Q: A tryptophan stands out at this site on sirohydrochlorin cobaltochelatase from Rhodobacterales. The target sequence is: MPNALIVAHGQPSDPDPAEAALAAYAAEVDAQCHGVSVGSATLAAPSMLEECLDRLPEDTVIYPLFMAKGWFVTSALPNRLRDRQRRILDPLGVDPQLPALVADALRDVLAENQWKAANTDLVLAAHGSGRSRNPSAVATAFAAELEQHLTFKSSHLGFVEEPPSIAQAATGLTRQALCLPFFACTGGHVLEDVPKELSDAGFIGQVMPVVGELPRIKSHIAATLSTATRQS

The starting design, a 78-residue minibinder, is: GVHIDFKLTKDFIRLQSGDIILFYDLNTGELTLKDPNPVQAFIDEAKKIVADEDFNDEDFFNGLGILFTLYAIEKAKQ

Folding the sequences together gives this model.
């Protein structure tokens, strides 16, 4: 049976909880796979990735669970492989199907609430950066593509590290509002900063799971891994 | 074992294992390594992290943290 390994950066100051969370995520993906076994490792645990790869077949496929193709994907991960040859897939954030899949997930939630998008406000909560325009440009491009699939009454993009803040983006909205955190994983910002900023804004709408944890996204990743291992 | 002190503030990132200190000034962009016997490959890799245009401050902290942890472990094997 072919194998796949979901890789995230983890938490270098406290690796074990992040390892466990990613393992639970991978188990949910694995349960939806056909003909592939899915495991996980973070980069933050000093030897975890290497130990997993030594136990797994040489044709094991690696899925980077990231919103961008940066240093973690282009340098850290290949460097940890050393002389091991493994196929590294593109990360979640560069998947061209992502806007359509997220639109479908939003339609599910709209239907559950008996809401129409035209009467619902959307807040996109993203990280941004105080040092580079690239992260906010990615979020902005995603927002524009999402708009082509599903148009809300209003759409507001807010950031952790740059203006407009998530609090600014979420201010003055009614209960008929959705907040979508544009992140691959639940982590420190999703658990602390995003809820605090929404509370500061008086946001009383519905907060969705992060993009990477949406059911349709996990199903899509399972399909991607099932297909990728058949092509090996 | 190897103990690493991780500190992130709005002004800097500091990673320390014994006498080895990696410091990144978030305001100036200056990266400093205090190590009597520095390894050039580590310095080169750390520079890639701070030059990554897709990284936010948390990405710098996690990236430098991961890299420094591996460095400190390797140094402890001497």
């Amino acid at each position: 049976m072919p194998n796949a390994l979901i890789v995230a950066h983890g938490q270098p100051s406290d690796p074990d909880p992040a390892e466990a969370a990613l393992a639970a995520y991978a188990a949910e993906v694995d349960a939806q796979c056909h003909g592939v076994s899915v495991g996980s490792a973070t980069l933050a645990a000093p030897s975890m990735l290497e130990e997993c790869l030594d136990r797994l077949p040489e044709d094991t496929v690696i899925y980077p669970l990231f919103m961008a193709k940066g240093w973690f994907v282009t340098s850290a991960l290949p460097n940890r492989l050393r002389d091991r040859q493994r196929r590294i897939l593109d990360p979640l954030g560069v998947d061209p199907q992502l806007p359509a899949l997220v639109a479908d997930a939003l339609r599910d939630v709209l239907a559950e609430n008996q809401w129409k998008a035209a009467n619902t406000d959307l807040v996109l909560a993203a990280h941004g950066s105080g040092r580079s325009r690239n992260p906010s440009a990615v979020a902005t491009a995603f927002a524009a593509e999402l708009e082509q699939h599903l148009t809300f009454k209003s759409s507001h993009l807010g950031f952790v590290e740059e203006p407009p803040s998530i609090a600014q983006a979420a201010t003055g909205l009614t209960r008929q509002a959705l907040c979508l955190p544009f992140f691959a994983c639940t982590g420190g910002h999703v658990l602390e900063d995003v809820p605090k900023e929404l509370s500061d804004a008086g946001f009383i709408g519905q907060v969705m799971p992060v993009v990477g944890e949406l059911p349709r996204i996990k199903s899509h990743i399972a399909a991607t891994l099932s297909t990728a291992t058949r092509q090996s | 074992g190897v103990h690493i002190d991780f500190k992130l503030t709005k002004d800097f990132i500091r990673l320390q294992s014994g006498d080895i200190i990696l410091f990144y000034d978030l305001n100036t962009g200056e990266l400093t390594l205090k190590d009597p016997n520095p390894v050039q490959a580590f310095i080169d890799e750390a520079k890639k992290i701070v030059a990554d245009e897709d990284f936010n401050d948390e990405d710098f902290f996690n990236g430098l943290g991961i890299l420094f942890t591996l460095y400190a472990i390797e140094k402890a094997k001497q």

How does the binder meet that tryptophan?

A: Its first helix and the following loop gather around the target's W71. The loop also reaches target residues between H127 and N134, and the second helix lies across the target's F72, P12 and P46. All structures and outcomes here are computed rather than measured.

Q: With that design as the baseline, what does E58S+N62L+G63K do in the first trial?

A: It is predicted to be strongly deleterious. In the baseline's second helix, E58 hydrogen-bonds to target H127, N62 rests against target P12, and G63 grazes target W71 and F72. The variant has no reliable binding pose. Serine may fall short of the histidine, and lysine may crowd the aromatic rings.

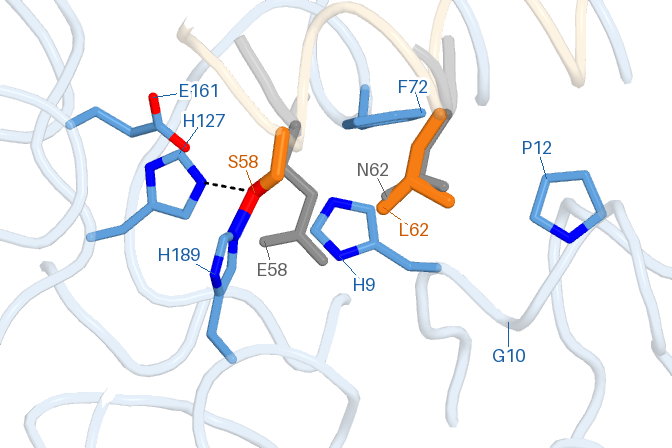
E58S and N62L near target P12, F72 and H127, with old side chains gray, new ones orange and target residues blue. In every panel, a dashed line is a polar contact in that particular model; only those that persist from model to model count as bonds in the text.

Q: What about I49Y+N56Y+E58S?

A: This is expected to reduce affinity sharply. Binder I49, in the first helix, contacts target W71, while loop residue N56 joins E58 in hydrogen-bonding to target H127. No dependable pose remains, perhaps because both partners of the histidine change at once.

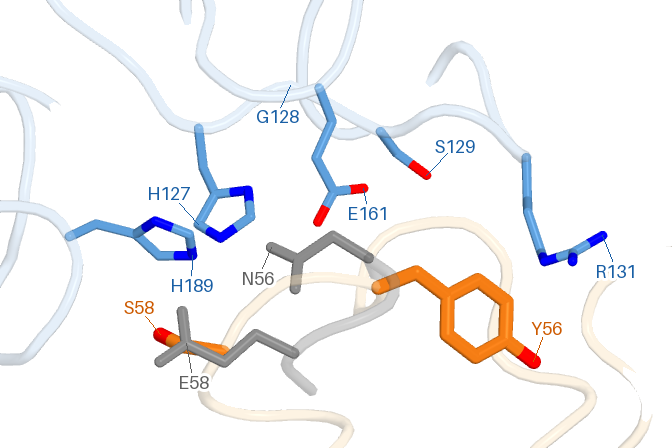
N56Y and E58S laid onto the baseline pose, near target H127 and S129.

Q: And F60A+I66F+I73D, all in the second helix?

A: The set is computed to be highly unfavorable. Originally F60 lies against target R131, I73 against target P46, and I66 among target H9, P12, L43, A44 and F72. The variant's placement is uncertain. Phenylalanine may overfill that pocket, and aspartate offers little to a nonpolar proline ring.

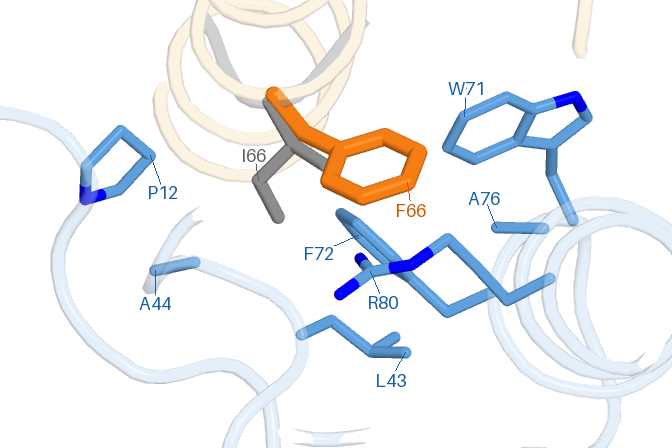
I66F among target P12, L43, A44 and F72.

Q: How does I49Y+E58H+I66L fare?

A: A large reduction in affinity is expected. The mutations alter the contact with target W71, a hydrogen bond to target H127 and the pocket beside target F72, leaving no convincing complex. Leucine is as nonpolar as isoleucine but branches differently; its own effect cannot be separated here.

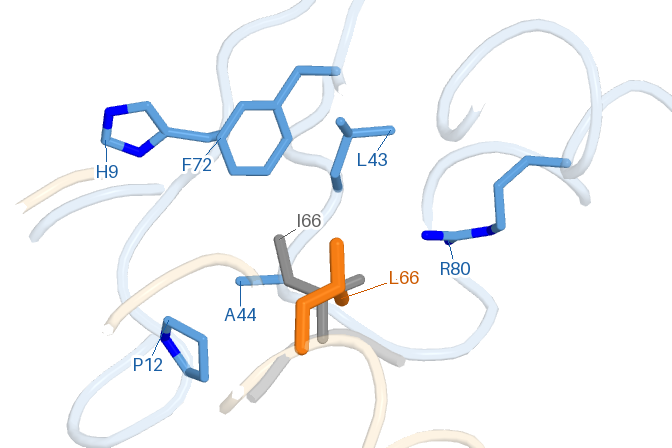
I66L beside target H9, L43 and F72.

Q: What comes of I49Y+D57R+I66F?

A: It is predicted to be severely deleterious. Binder D57, at the start of the second helix, forms a salt bridge with target R131, which an arginine would plausibly repel. Two aromatic rings also replace interface isoleucines, and the binder cannot be placed reliably.

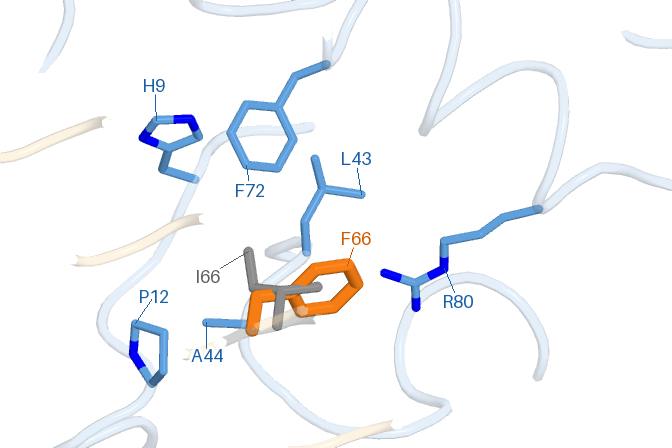
I66F with target H9, P12, A44 and F72.

Q: What does F6I+E45D+I49P give?

A: It is computed to be very unfavorable. F6, on the binder's first strand, covers target P12 and S13. E45, in the first helix, hydrogen-bonds to target W71, S75 and N79. No clear pose survives. Aspartate may be too short for that network, and proline may distort the helix.

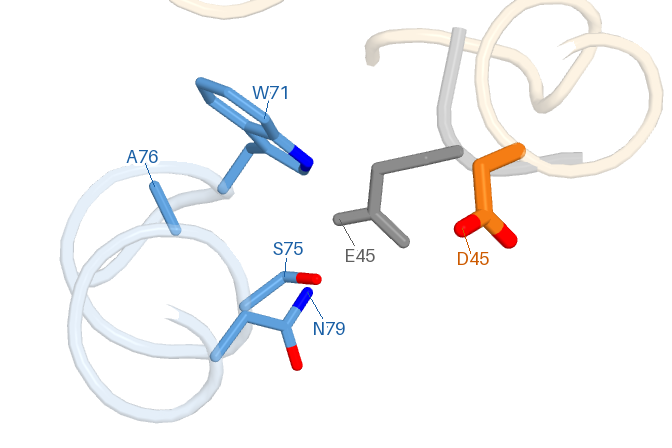
E45D laid onto the baseline pose, near target W71, S75 and N79.

Q: And E45D+I66A?

A: The pair is expected to reduce affinity greatly. Both side chains shrink, which could pull the carboxylate away from target S75 and N79 and leave a cavity beside target L43 and F72. The pose is too uncertain to show new contacts.

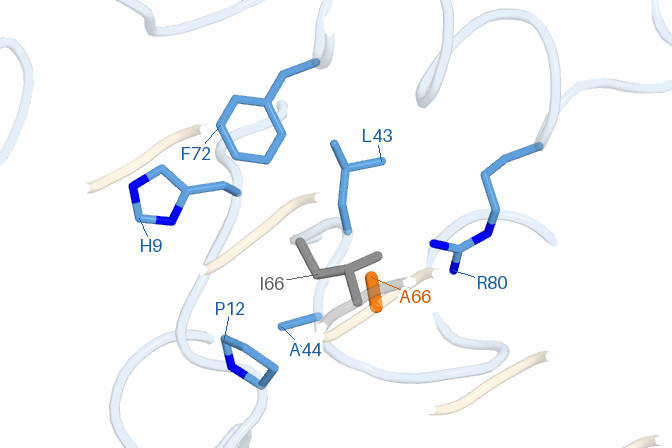
I66A laid onto the baseline pose, near target L43, A44 and F72.

Q: What happens with L26Q+I49W?

A: This trial is predicted to be strongly deleterious. Binder loop residue L26 touches target R131 and hydrogen-bonds to it through the backbone. Glutamine could in principle keep that bond, yet the variant finds no settled position. A tryptophan at 49 may be too bulky against target W71.

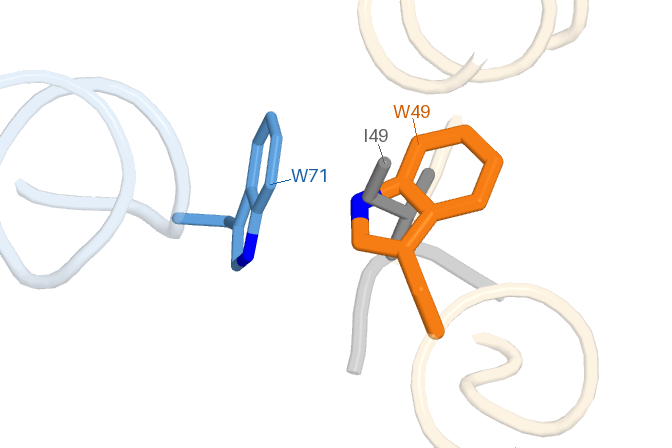
I49W beside target W71.

Q: How about I66W+I73V?

A: It is computed to be highly unfavorable. Tryptophan may not fit the pocket by target L43 and F72, while valine has less reach toward target P46. There is no trustworthy pose to distinguish these explanations.

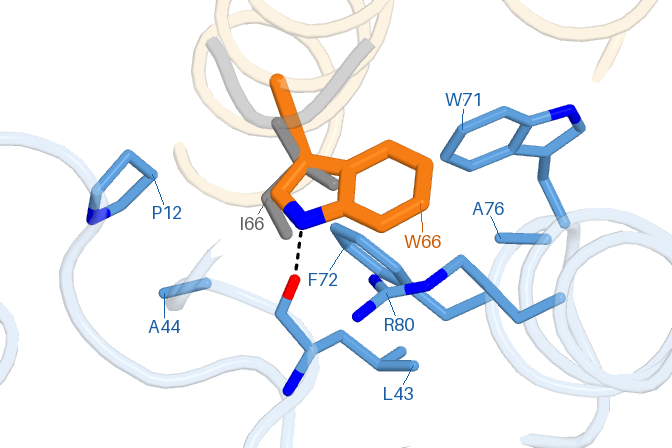
I66W among target P12, L43, A44 and F72.

Q: What is the outcome for I49A+D54F+N56F?

A: These mutations are expected to reduce affinity steeply. In the binder's loop, D54 hydrogen-bonds to target N134 and N56 to target H127. Phenylalanine side chains can make neither bond, and alanine offers target W71 less surface. The binding mode becomes undefined.

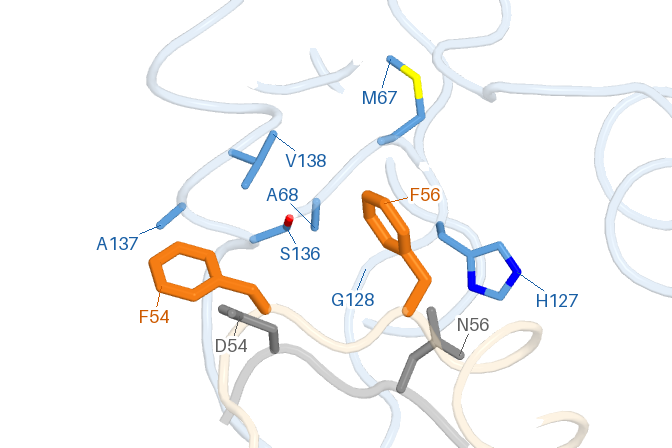
D54F and N56F near target A68, H127 and G128.

Q: And F6W+E45Y+D54L?

A: The combination is predicted to be severely deleterious. It enlarges the ring at target P12 and removes the carboxylates that bond to the target's W71 helix and N134. Losing those polar anchors may explain why no credible pose emerges.

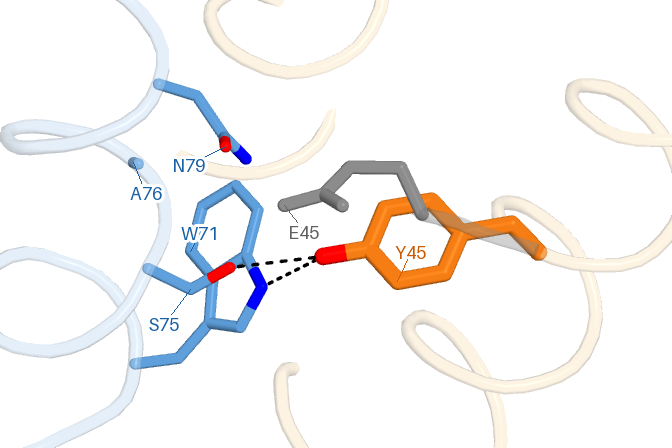
E45Y near target W71, S75 and N79.

Q: What does I49A+E53D+D54N do?

A: It is computed to be favorable and becomes the baseline. A49 still contacts target W71. In the loop, D53 keeps the backbone hydrogen bond to target S132 and rests against target N134, to which E53 hydrogen-bonds. N54 retains its position's bond to N134 and adds contact with target A68 and G70.

Nearby, binder D52 meets target G70, and D57 gains hydrogen bonds to target S129 and the G130 backbone, although N56 loses contact with S129. Conservative polar changes may help the loop settle, but no single mutation can be credited.

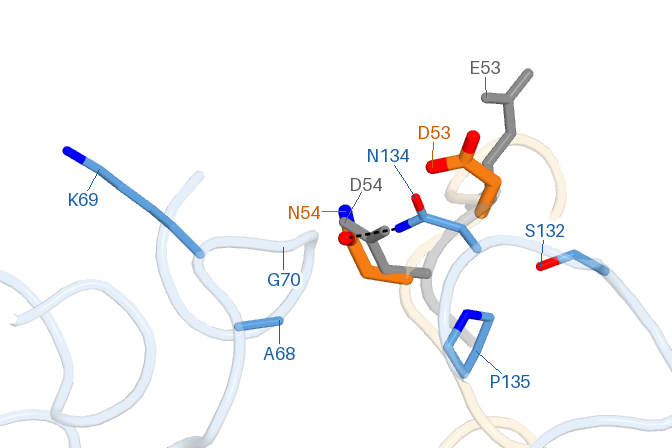
E53D and D54N near target A68, G70, S132 and N134.

Q: From there, what about Y24M+E45R+L67P?

A: A major reduction in affinity is expected. Y24, on the binder's third strand, only brushes target R131, whereas E45 and second-helix L67 both lie against target W71. The variant has no reliable pose. Arginine may disrupt the hydrogen bonds at 45, and proline may break the helix.

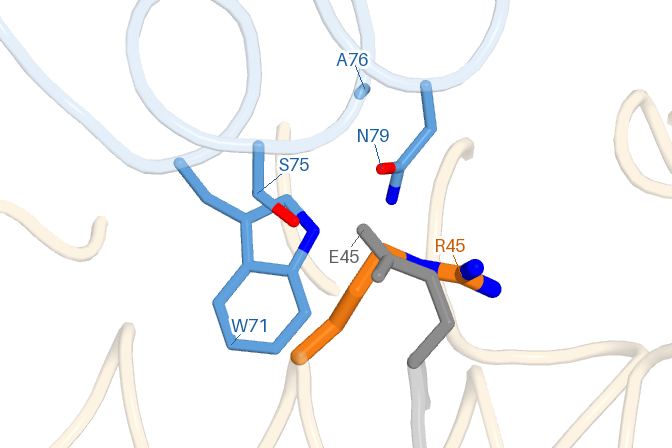
E45R near target W71, S75 and N79.

Q: How does L26F+F55L turn out?

A: The pair is predicted to be beneficial, and both loop mutations carry forward. L26 has no steady target contact in the current baseline, but F26 leans on target R131, a pairing suited to an aromatic ring. L55 keeps the contacts with target W71 and F72, so a ring seems unnecessary there, and its backbone hydrogen bond moves from target S129 to R131. Binder D53 and E58 gain packing against target S132 and H127 respectively, while N54 loses target G70.

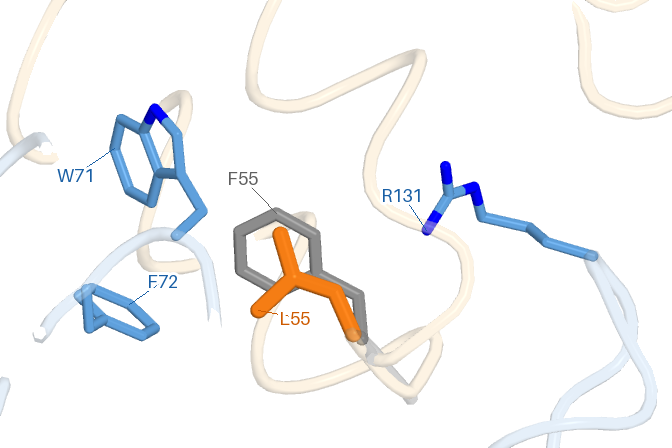
F55L beside target W71, F72 and R131.

Q: And D19L+V39T+F60K?

A: This set is expected to enhance affinity and joins the baseline. Loop positions 19 and 39 make no steady target contact before or after. F60 lies against target R131, whereas K60 only skims target S132. Hydrogen bonds appear from the binder's K10 backbone to target R131, K48 to target S75, and D53 to the target's R133 backbone. Binder V50 and L55 lose backbone bonds to R131, as does D53 to S132. The mutated residues' own contacts do not explain the gain.

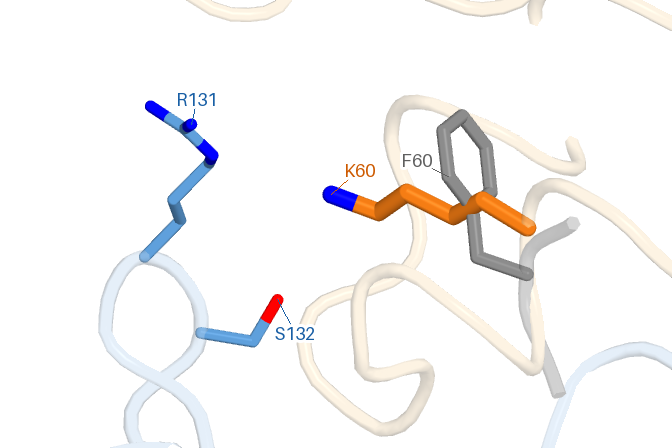
F60K near target R131 and S132.

Q: What follows from K7E+L70E+I73M?

A: It is predicted to be neutral, so the baseline stays. Position 7, on the first strand, has no steady target contact either way. In the second helix, M73 preserves the contact with target P46. L70 rests on target P46 and R80, while E70 merely grazes R80. Charge attraction might offset the lost packing.

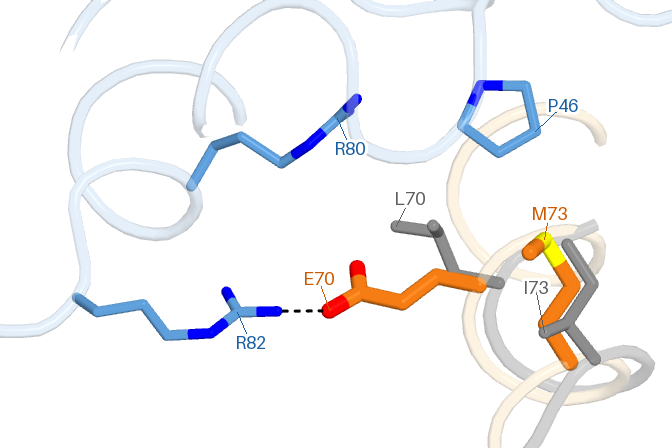
L70E and I73M near target P46, R80 and R82.

Q: Which design is best overall?

A: The one carrying D19L+L26F+V39T+I49A+E53D+D54N+F55L+F60K. Together these are expected to enhance affinity greatly over the start, and the interface is predicted with confidence. Its sequence is: GVHIDFKLTKDFIRLQSGLIILFYDFNTGELTLKDPNPTQAFIDEAKKAVADDNLNDEDKFNGLGILFTLYAIEKAKQ

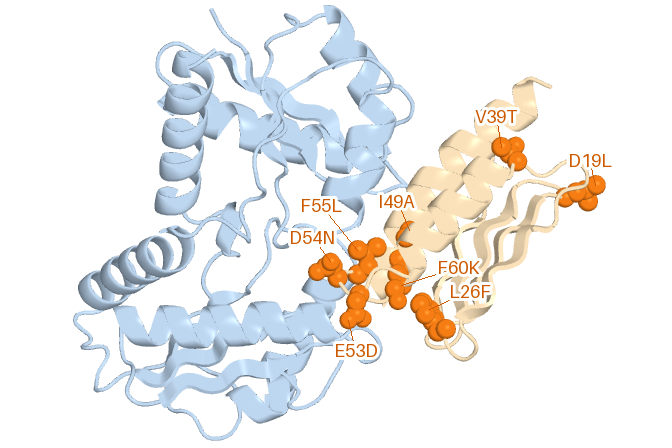
The final complex, with the target pale blue, the binder pale orange and side chains that differ from the start as orange spheres.

Q: What does this target want from a binder?

A: The predictions favor aliphatic side chains around target W71, supplied by binder A49, L55 and L67, with E45 and K48 hydrogen-bonding to that target helix and D52 to the W71 backbone. They favor compact polar residues along the binder's loop and into its second helix: D53 and N54 at target N134, N56 and E58 at target H127, and an acidic D57 at target R131, which binder F26 also contacts. Isoleucine suits position 66, in the pocket by target L43 and F72, and F6 covers target P12. Binder positions 70 and 73 appear more tolerant.

The predictions disfavor combinations that put aromatics at 49 or 56, nonpolar residues at 54 or proline in a helix, or that replace E45, D57, E58 or I66. Because these mutations always come with others, each is a suspect to avoid rather than an established cause.